# Antibody substitutions against a putative bacterial transcriptional regulator

The target is a putative transcriptional regulator from bacteria.

Target sequence: MASRPSTKKTSAGEALGLKLLQSVREMKAGQAARTTKVEPNEVVQARENTGLSQAQFAEALSISKRTLQEWEQGRRSPSGAAQTLIRIAMKHPEIVREALA

Starting antibody Fv, with heavy chain (HC) and light chain (LC) each numbered sequentially: VH: QVQLPESGPRLVKPSETLSLTCSVSGESISSSRRLYTWIRQHPGKGLEWIGNILNTGVTNYSPSLKTRLTISIDTSKNQFYLRLNSATAADTAVYYCARAMRVDVRGSSLFSGMDVWGQGTTVTVSS VL: DIVMTQSPLSLPVTPGEPASISCRSSQSLDEDDPDNDLDWYLQKPGQSPQLLIYLASNRASGVPDRFSGSGSGTYFTLKISRVEAEDVGVYYCMQETYLPYTFGQGTKVEIK

Predicted structure:
Amino acid sequence: MASRPSTKKTSAGEALGLKLLQSVREMKAGQAARTTKVEPNEVVQARENTGLSQAQFAEALSISKRTLQEWEQGRRSPSGAAQTLIRIAMKHPEIVREALA
Amino acid sequence: QVQLPESGPRLVKPSETLSLTCSVSGESISSSRRLYTWIRQHPGKGLEWIGNILNTGVTNYSPSLKTRLTISIDTSKNQFYLRLNSATAADTAVYYCARAMRVDVRGSSLFSGMDVWGQGTTVTVSS
Amino acid sequence: DIVMTQSPLSLPVTPGEPASISCRSSQSLDEDDPDNDLDWYLQKPGQSPQLLIYLASNRASGVPDRFSGSGSGTYFTLKISRVEAEDVGVYYCMQETYLPYTFGQGTKVEIK
């Protein structure tokens, strides 16, 4: 008999999806107030809030480690979409950790 | 036209602090996103990257120098600075400041290449 | 640190002839992303370095089209299709892909 999928796995996936959906809605509701650019030290702080390495944080965000390094160094500017993702990670680091798992 | 003259003492005694200024003319260091760099060239040898600074104050340092190195910026004076503590004869070099060029790569803004250099200033570390 | 190795270190040339300089990196510059952030600089006698090539193959503004860059990964080449007397000096490659950024040891080009 095949074992049932863990309720933790199914529940974690649903909880992550709901948290992400709520974060996007909050961002849209406050979009005009969030016109400031994301700076390199904010990228570092977002990652440190998760406790992840550069490699793990980049994997969770589906970007290369080199791109993340360039953002943290200030050599590359995050795009508008990437800025939103970094701000979600800052506010809700648990969502980023769950995306990696 | 942008110019980056370097200035500072030409002779530094061992164990003292090497301090240099790069004065930026022809552009404001606060008007847009800027990245400025220090490079040095030892006598009869090649070029060595020291570190850089964004106009917002974020720095990146060569690991071999970072325990002695401070790069800073003063937007009101349109200048950025190099401080290298505990100078030794190995720090004798021509020091350059340079500006990184901003380019588009795959839809994102990137600094790549140093398109403006200062004239260089020679610093000798000697008794 | 990524070591950049240039060859040759000394390159005597005759004006009008082609010249080629290679630069080899101790690690790939395009393993994580396809961008090879490799620069070429010329330092003419008594002058500051000047940018020739960025991102391996792009000529900087004002650089004559006799200069071209190519290569990827660990091996890069600067070519001068017809050398002119004003091209003498020391040529440096530099990687800007991974900290710390590093230069090659230089290639001295001079008229024979």
């Amino acid at each position: 008999m095949a074992s049932r999928p863990s309720t933790k796995k199914t529940s974690a996936g649903e909880a992550l999806g709901l948290k992400l959906l709520q974060s996007v809605r909050e961002m849209k509701a406050g979009q005009a107030a969030r016109t400031t650019k994301v700076e390199p030290n904010e990228v570092v702080q977002a990652r440190e809030n998760t406790g992840l390495s550069q490699a793990q944080f980049a994997e969770a965000l589906s970007i290369s480690k080199r791109t993340l390094q360039e953002w943290e160094q200030g050599r590359r500017s995050p795009s508008g979409a990437a800025q939103t993702l970094i701000r979600i990670a800052m506010k809700h680091p648990e969502i980023v950790r769950e995306a990696l798992a | 036209q942008v110019q980056l003259p370097e200035s500072g003492p030409r002779l530094v005694k061992p164990s003292e602090t090497l301090s240099l200024t790069c004065s930026v003319s022809g552009e404001s260091i606060s008007s847009s996103r800027r990245l400025y760099t220090w490079i040095r060239q030892h006598p009869g040898k090649g070029l060595e990257w020291i570190g850089n600074i964004l106009n917002t104050g974020v720095t990146n340092y060569s690991p071999s120098l970072k325990t002695r190195l401070t790069i800073s910026i003063d937007t009101s004076k349109n200048q950025f600075y190099l401080r290298l503590n505990s100078a030794t004869a190995a720090d004798t070099a021509v020091y350059y400041c340079a500006r990184a060029m901003r380019v588009d790569v795959r839809g994102s803004s990137l600094f790549s290449g140093m398109d403006v250099w200062g004239q260089g200033t020679t610093v000798t570390v000697s008794s | 640190d990524i070591v950049m190795t240039q060859s040759p270190l000394s390159l005597p040339v005759t004006p009008g002839e082609p010249a080629s300089i290679s630069c080899r990196s101790s690690q790939s510059l395009d393993e994580d992303d396809p961008d090879n952030d490799l620069d070429w600089y010329l330092q003419k006698p008594g002058q500051s370095p000047q940018l020739l090539i960025y991102l391996a193959s792009n000529r900087a503004s004002g650089v004559p089209d006799r200069f071209s860059g190519s290569g990827s990964g660990t091996y890069f080449t600067l070519k001068i299709s017809r050398v002119e007397a004003e091209d003498v000096g020391v040529y440096y490659c530099m990687q800007e892909t991974y900290l710390p950024y590093t230069f090659g040891q230089g290639t001295k080009v001079e008229i024979k």

Every structure and effect described here is predicted, and none comes from measurement.

## HC L110M and LC Y101F

What happens when HC Leu110 becomes methionine and LC Tyr101 becomes phenylalanine?

Result: The modelled interaction gets weaker, and the starting design remains the baseline. HC Leu110 rests against target Arg75 and Arg76, while LC Tyr101 contacts target Arg75 and hydrogen-bonds to target Gln73. Phenylalanine lacks the hydroxyl for such a bond, and methionine is more flexible than leucine. The candidate has no reliable pose, and either substitution could be responsible.

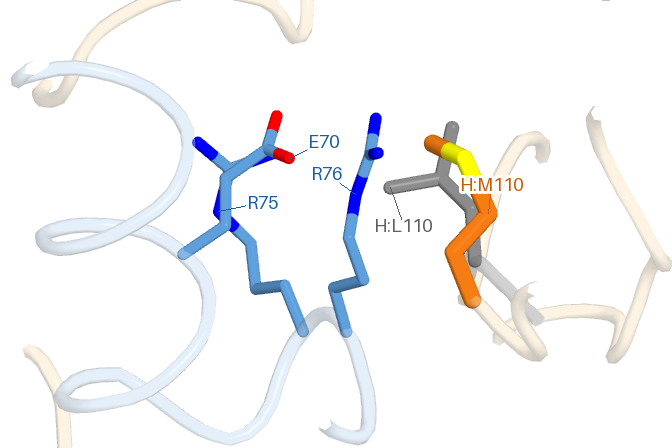
HC L110M is shown with the old side chain in gray, the new one in orange, and target Glu70, Arg75 and Arg76 in blue. Throughout, dashed lines are the polar contacts of just the one model drawn; the text counts only contacts that most of the models share.

## HC R33G

How does glycine fare in place of HC Arg33, in CDR-H1?

Result: Predicted affinity falls sharply, so arginine stays. HC Arg33 hydrogen-bonds to target Ser77 and the backbone of target Gly74. Glycine has no side chain to reach them and may also loosen the loop, which could explain why the candidate cannot be placed with confidence.

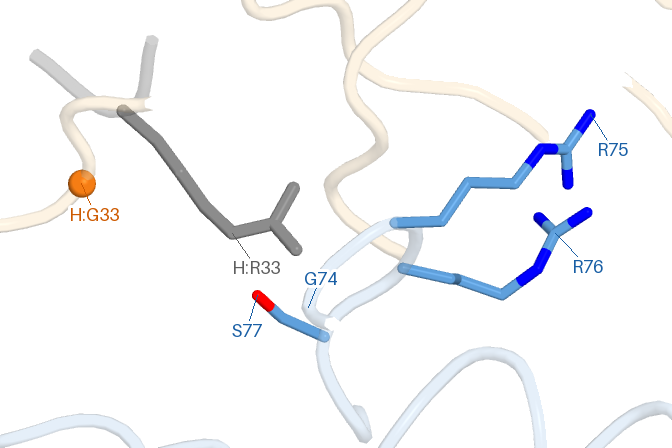
HC R33G is shown beside target Gly74, Arg75, Arg76 and Ser77.

## HC R33I and HC L110I

What if isoleucine replaces both HC Arg33 and HC Leu110?

Result: The candidate is predicted to bind far more weakly and is dropped. Its pose is uncertain, but isoleucine cannot supply arginine's hydrogen bonds, a likely cost given the glycine result. At HC 110, branching nearer the backbone could also disturb the fit against target Arg75 and Arg76.

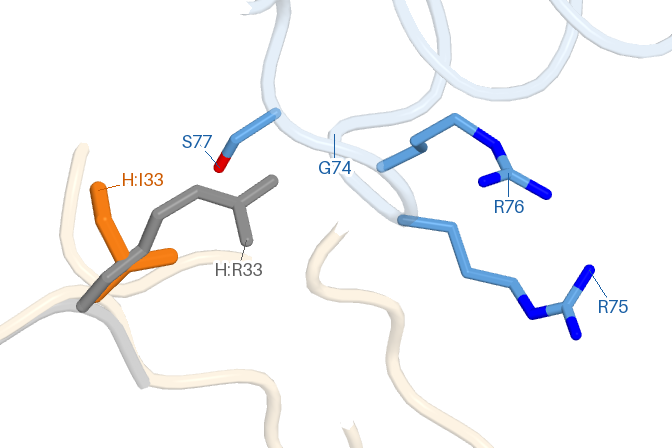
HC R33I is laid onto the baseline pose near target Gly74, Arg75, Arg76 and Ser77.

## HC N60K, LC D35A and LC E96G

What follows from lysine at HC 60, alanine at LC 35 and glycine at LC 96?

Result: The combination is predicted to impair binding severely, and the baseline stands. In the baseline, HC Asn60 hydrogen-bonds to the backbone of target Gln73, LC Asp35 forms a salt bridge with target Arg76, and the LC Glu96 backbone bonds to target Arg75. Removing acids while adding a positive charge probably suits this arginine-rich surface poorly, though no dependable pose confirms it.

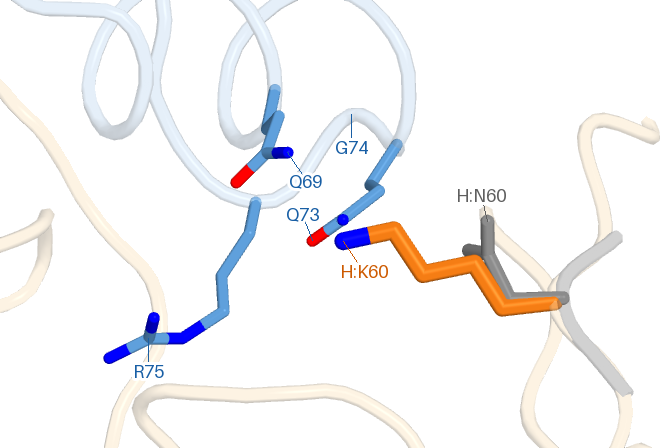
HC N60K is overlaid on the baseline pose with target Gln69, Gln73, Gly74 and Arg75.

## HC F111S, HC S112N and LC Y98R

How does the antibody respond to serine at HC 111, asparagine at HC 112 and arginine at LC 98?

Result: The modelled interaction gets much weaker, and none is kept. HC Phe111 lies against target Arg75, which HC Ser112 only grazes, and LC Tyr98 lies against target Arg66. Aromatic rings make good partners for arginine's flat charged group. Serine offers little such surface and another arginine may be repelled, but the pose is unresolved and the effects cannot be separated.

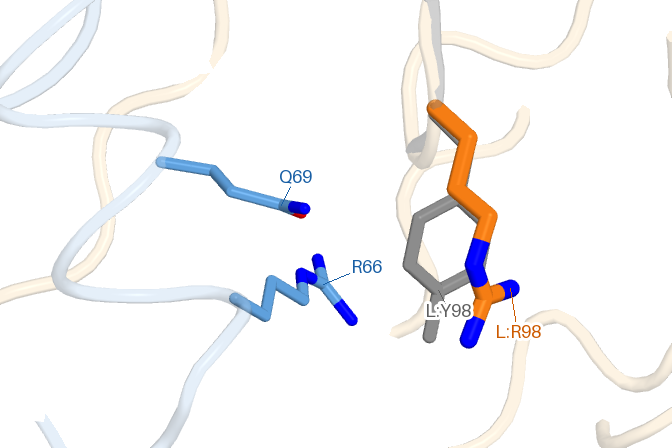
LC Y98R is superimposed on the baseline pose beside target Arg66 and Gln69.

## HC R102E, HC S109Q and LC D35E

What do glutamates at HC 102 and LC 35 do alongside glutamine at HC 109?

Result: Predicted affinity rises, and this candidate becomes the baseline. The contacts do not explain the gain. HC 109 keeps its backbone bond with target Ser77, LC 35 keeps its links to target Arg66 and Arg76, and HC 102 has no consistent contact before or after. LC Asp33 even comes near the like-charged target Glu70. A more negative antibody may complement the target's arginines better, but that is an inference.

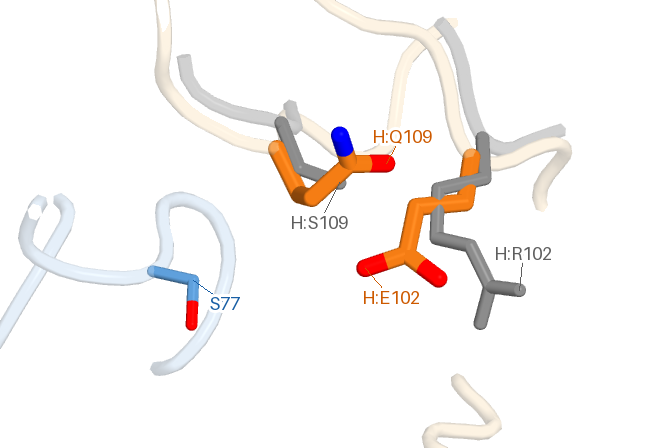
HC S109Q and HC R102E are shown with target Ser77.

## HC L110Y and LC T97P

What is the effect of tyrosine at HC 110 with proline at LC 97?

Result: Predicted affinity falls steeply, and both are discarded. HC Leu110 sits against target Arg75 and Arg76, and LC Thr97 against target Arg66. Tyrosine may be too bulky, or proline may distort CDR-L3. No trustworthy pose emerges to distinguish these possibilities.

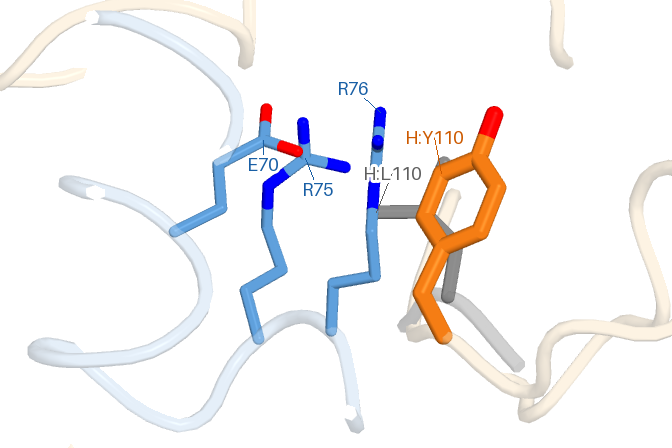
HC L110Y is shown near target Glu70, Arg75 and Arg76.

## HC S108E and HC L110A

What happens when CDR-H3 takes glutamate at HC 108 and alanine at HC 110?

Result: The pair is predicted to improve binding and joins the baseline. Where HC Ser108 hydrogen-bonds to target Arg76, glutamate forms a salt bridge. It also hydrogen-bonds to target Trp71 and nestles against that residue and target Ser77. HC Ala110 retains contact with target Arg76 but gives up Arg75.

Elsewhere, HC Arg33 gains a salt bridge with target Glu39, LC Glu96 settles against target Arg75, and LC Asp33 takes over from LC Glu35 in pairing with target Arg76. The new acid plausibly helps, and alanine may make room for it, but the substitutions arrive together.

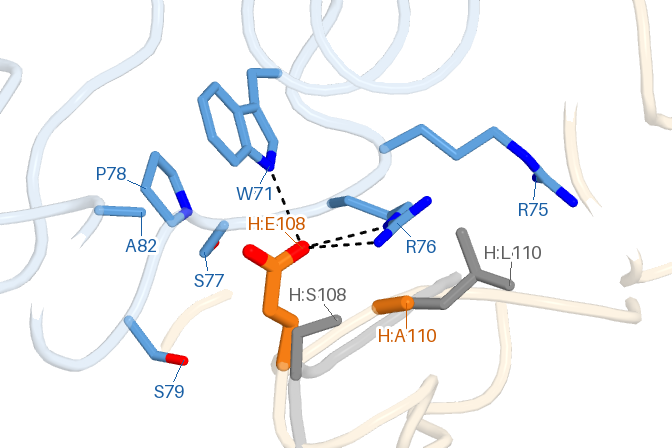
HC S108E and HC L110A are shown among target Trp71, Arg75, Arg76, Ser77, Pro78, Ser79 and Ala82.

## LC T97Q

How does glutamine compare with threonine at LC 97?

Result: This candidate is predicted to bind much more weakly, so threonine stays. LC Gln97 still contacts target Arg66 and adds a hydrogen bond to it through its own backbone, while HC Glu108 loses contact with target Ser77. These modest shifts do not account for so large a drop.

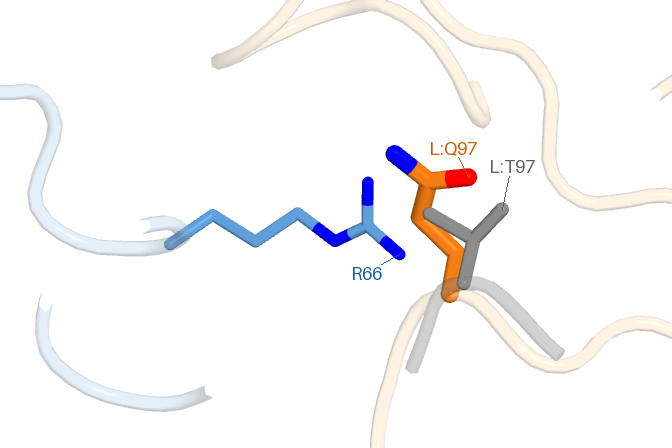
LC T97Q is shown next to target Arg66.

## LC T97K

What does lysine do at the same position?

Result: The modelled interaction gets weaker, and the baseline is unchanged. Like glutamine, LC Lys97 touches target Arg66 and adds a backbone hydrogen bond. Its neighbour LC Glu96 loses its close fit and salt bridge with target Arg75. Since neutral glutamine fares even worse, side-chain length or shape seems a likelier shared problem than charge.

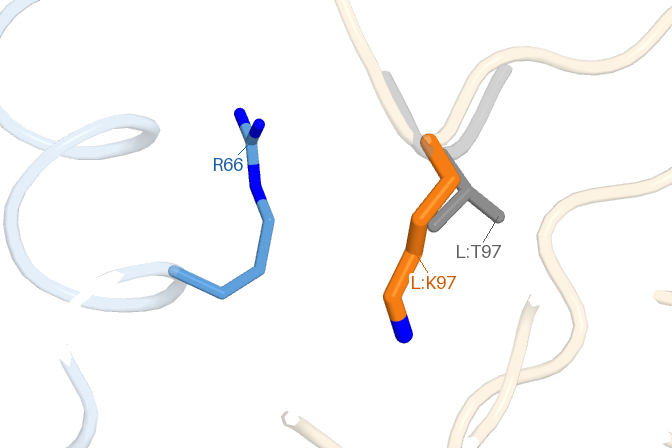
LC T97K is shown next to target Arg66.

## LC D33Y

What if tyrosine replaces LC Asp33, in CDR-L1?

Result: The substitution is predicted to impair binding greatly and is not kept. LC Asp33 hydrogen-bonds to target Ser64 and Thr67, leans on target Arg66 and forms a salt bridge with target Arg76. A large neutral ring probably cannot reproduce this compact polar network, and the candidate finds no convincing pose.

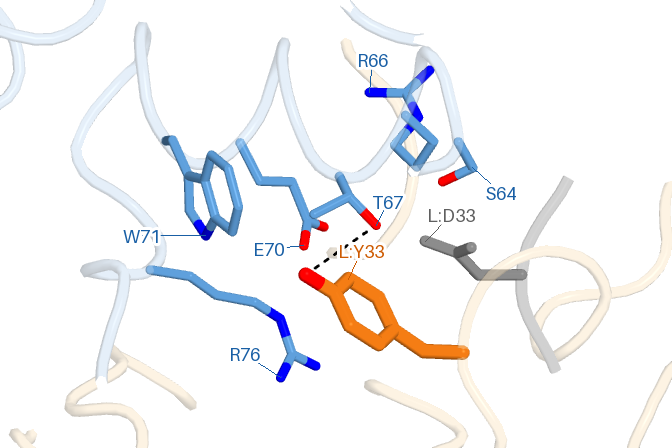
LC D33Y is shown with target Ser64, Arg66, Thr67, Glu70, Trp71 and Arg76.

## HC R33A, HC T56Y and LC T97D

How do alanine at HC 33, tyrosine at HC 56 and aspartate at LC 97 fare together?

Result: Predicted affinity falls a long way, and the baseline holds. Alanine cannot maintain the HC Arg33 salt bridge with target Glu39 or its hydrogen bond to target Ser77. HC Thr56 only brushes target Glu39, while LC Thr97 contacts target Arg66. Losing the arginine fits the earlier results, but the pose is uncertain and the other substitutions may contribute.

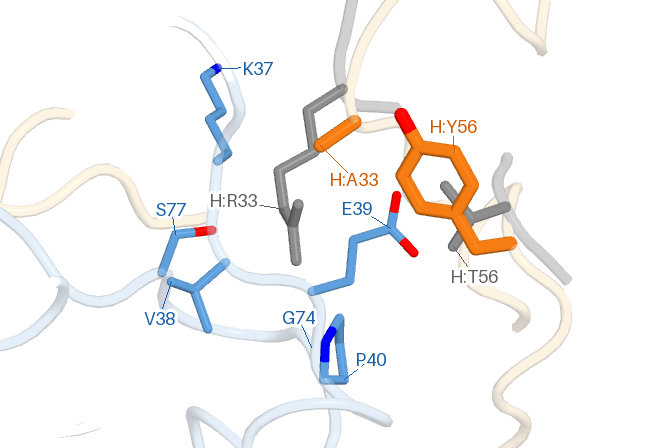
HC R33A and HC T56Y are shown with target Lys37, Val38, Glu39, Pro40, Gly74 and Ser77.

## LC D33E and LC E96D

What comes of lengthening the acid at LC 33 and shortening the one at LC 96?

Result: Predicted affinity is essentially unchanged, and the baseline is retained. LC Glu33 keeps aspartate's partners, adding closer contact with target Ser64 and a bond to the target Thr67 backbone. LC Asp96 preserves the interactions with target Arg75, including a salt bridge. Charge may matter more than exact length here, although opposing effects could cancel.

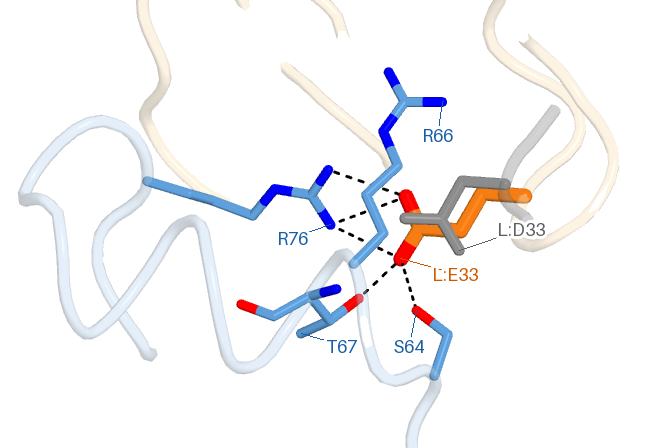
LC D33E is shown beside target Ser64, Arg66, Thr67 and Arg76.

## HC E108T and HC Q109S

What happens with threonine at HC 108 and a return to serine at HC 109?

Result: The candidate is predicted to bind more weakly and is set aside. HC Thr108 merely skims target Ser77 and Ser79, losing glutamate's bonds to target Trp71 and Arg76. HC Ser109 keeps the backbone bond with target Ser77, but HC Arg33 loses its bond to that residue. LC Glu35 regains its salt bridge with target Arg76, apparently without compensating. The pattern suggests that HC Glu108 matters, without isolating it.

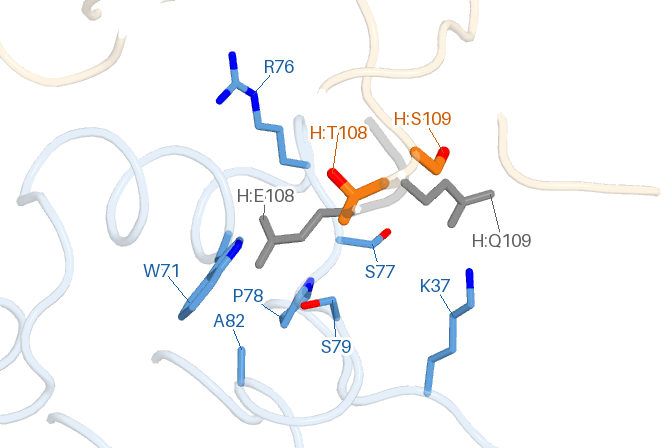
HC E108T and HC Q109S are shown with target Lys37, Trp71, Arg76, Ser77, Pro78, Ser79 and Ala82.

## LC Y101Q

How does glutamine fare in place of LC Tyr101, in CDR-L3?

Result: The modelled interaction gets stronger, and the substitution enters the baseline. Tyrosine rests against target Arg75, whereas glutamine hardly reaches it. Other links to that arginine also go, including the LC Asp37 salt bridge. Meanwhile, HC Glu108 fits against target Arg76 and bonds to the target Ser79 backbone, and HC Gln109 adds a hydrogen bond to target Ser77. The benefit may be indirect, with removal of the ring letting CDR-H3 seat better.

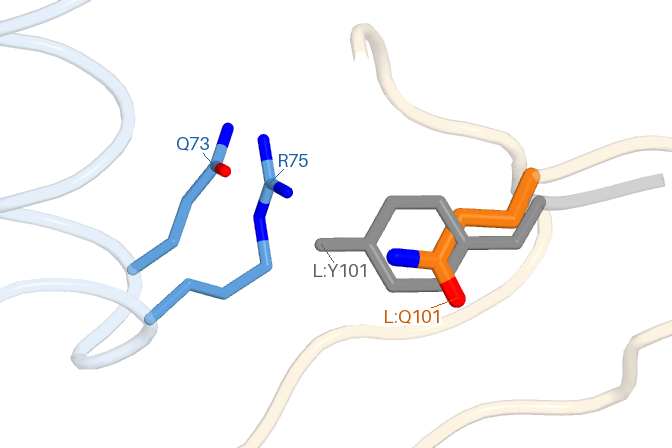
LC Y101Q is shown near target Gln73 and Arg75.

## HC R106Q

What is the effect of exchanging HC Arg106 for glutamine?

Result: Predicted affinity falls sharply, so arginine remains. Glutamine replaces a like-charge approach to target Arg76 with a hydrogen bond, which looks favorable locally. However, HC Gln109 loses its side-chain bond to target Ser77, and LC Leu99 loses contact with target Arg75. HC Arg106 may support the loop's shape, though the contacts do not establish this.

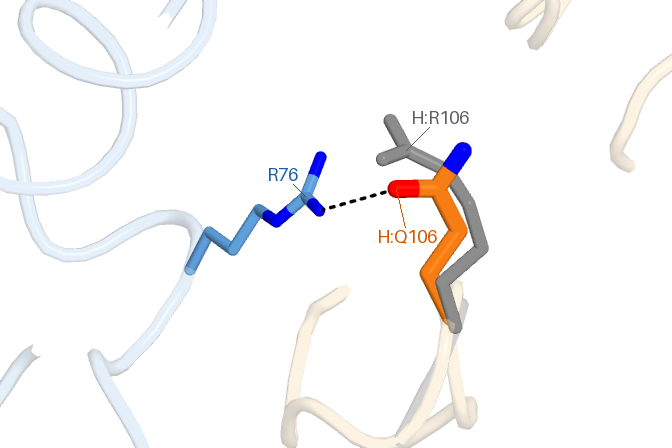
HC R106Q is shown beside target Arg76.

## HC R102E, S108E, S109Q and L110A with LC D35E and Y101Q

Which design comes out best overall?

The baseline carrying these substitutions does. It is predicted to bind far more tightly than the starting antibody, and its interface is modelled with confidence.

Final sequence: VH: QVQLPESGPRLVKPSETLSLTCSVSGESISSSRRLYTWIRQHPGKGLEWIGNILNTGVTNYSPSLKTRLTISIDTSKNQFYLRLNSATAADTAVYYCARAMEVDVRGEQAFSGMDVWGQGTTVTVSS VL: DIVMTQSPLSLPVTPGEPASISCRSSQSLDEDDPENDLDWYLQKPGQSPQLLIYLASNRASGVPDRFSGSGSGTYFTLKISRVEAEDVGVYYCMQETYLPQTFGQGTKVEIK

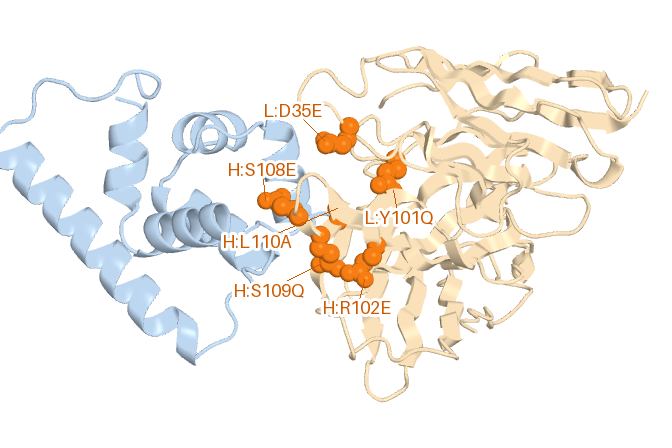
The whole final complex is shown with the target in pale blue, the antibody in pale orange and the substituted side chains as orange spheres.

## What does this target want from a binder?

The predictions favor acids and close-fitting side chains around target Arg66, Arg75 and Arg76. Glutamate at HC 108 reaches target Trp71 and Arg76, and an acid at LC 33 links target Ser64, Thr67 and Arg76. Either acid appears acceptable at LC 33 and LC 96, at least when exchanged together. HC Glu102, HC Gln109, HC Ala110 and LC Glu35 are favored only as parts of combinations, while LC Gln101 improves predicted binding as a single substitution.

The modelled interface also rests on arginine at HC 33, reaching target Glu39, Gly74 and Ser77, and on backbone bonds from HC 109 and HC 111 to target Ser77 and Arg75. Aromatic HC Phe111 and LC Tyr98 lie against target arginines, hydrophobic HC Leu54 and HC Val58 cover target Pro40, and polar HC Asn60 meets target Gln73.

The predictions disfavor removing HC Arg33, placing tyrosine at LC 33, or replacing compact LC Thr97 with a long side chain. Methionine, isoleucine and tyrosine at HC 110 are suspect, though each appears only alongside another substitution. Removing positive charge is not always favored either: HC Arg106 is predicted to serve much better than glutamine, despite sitting near a target arginine.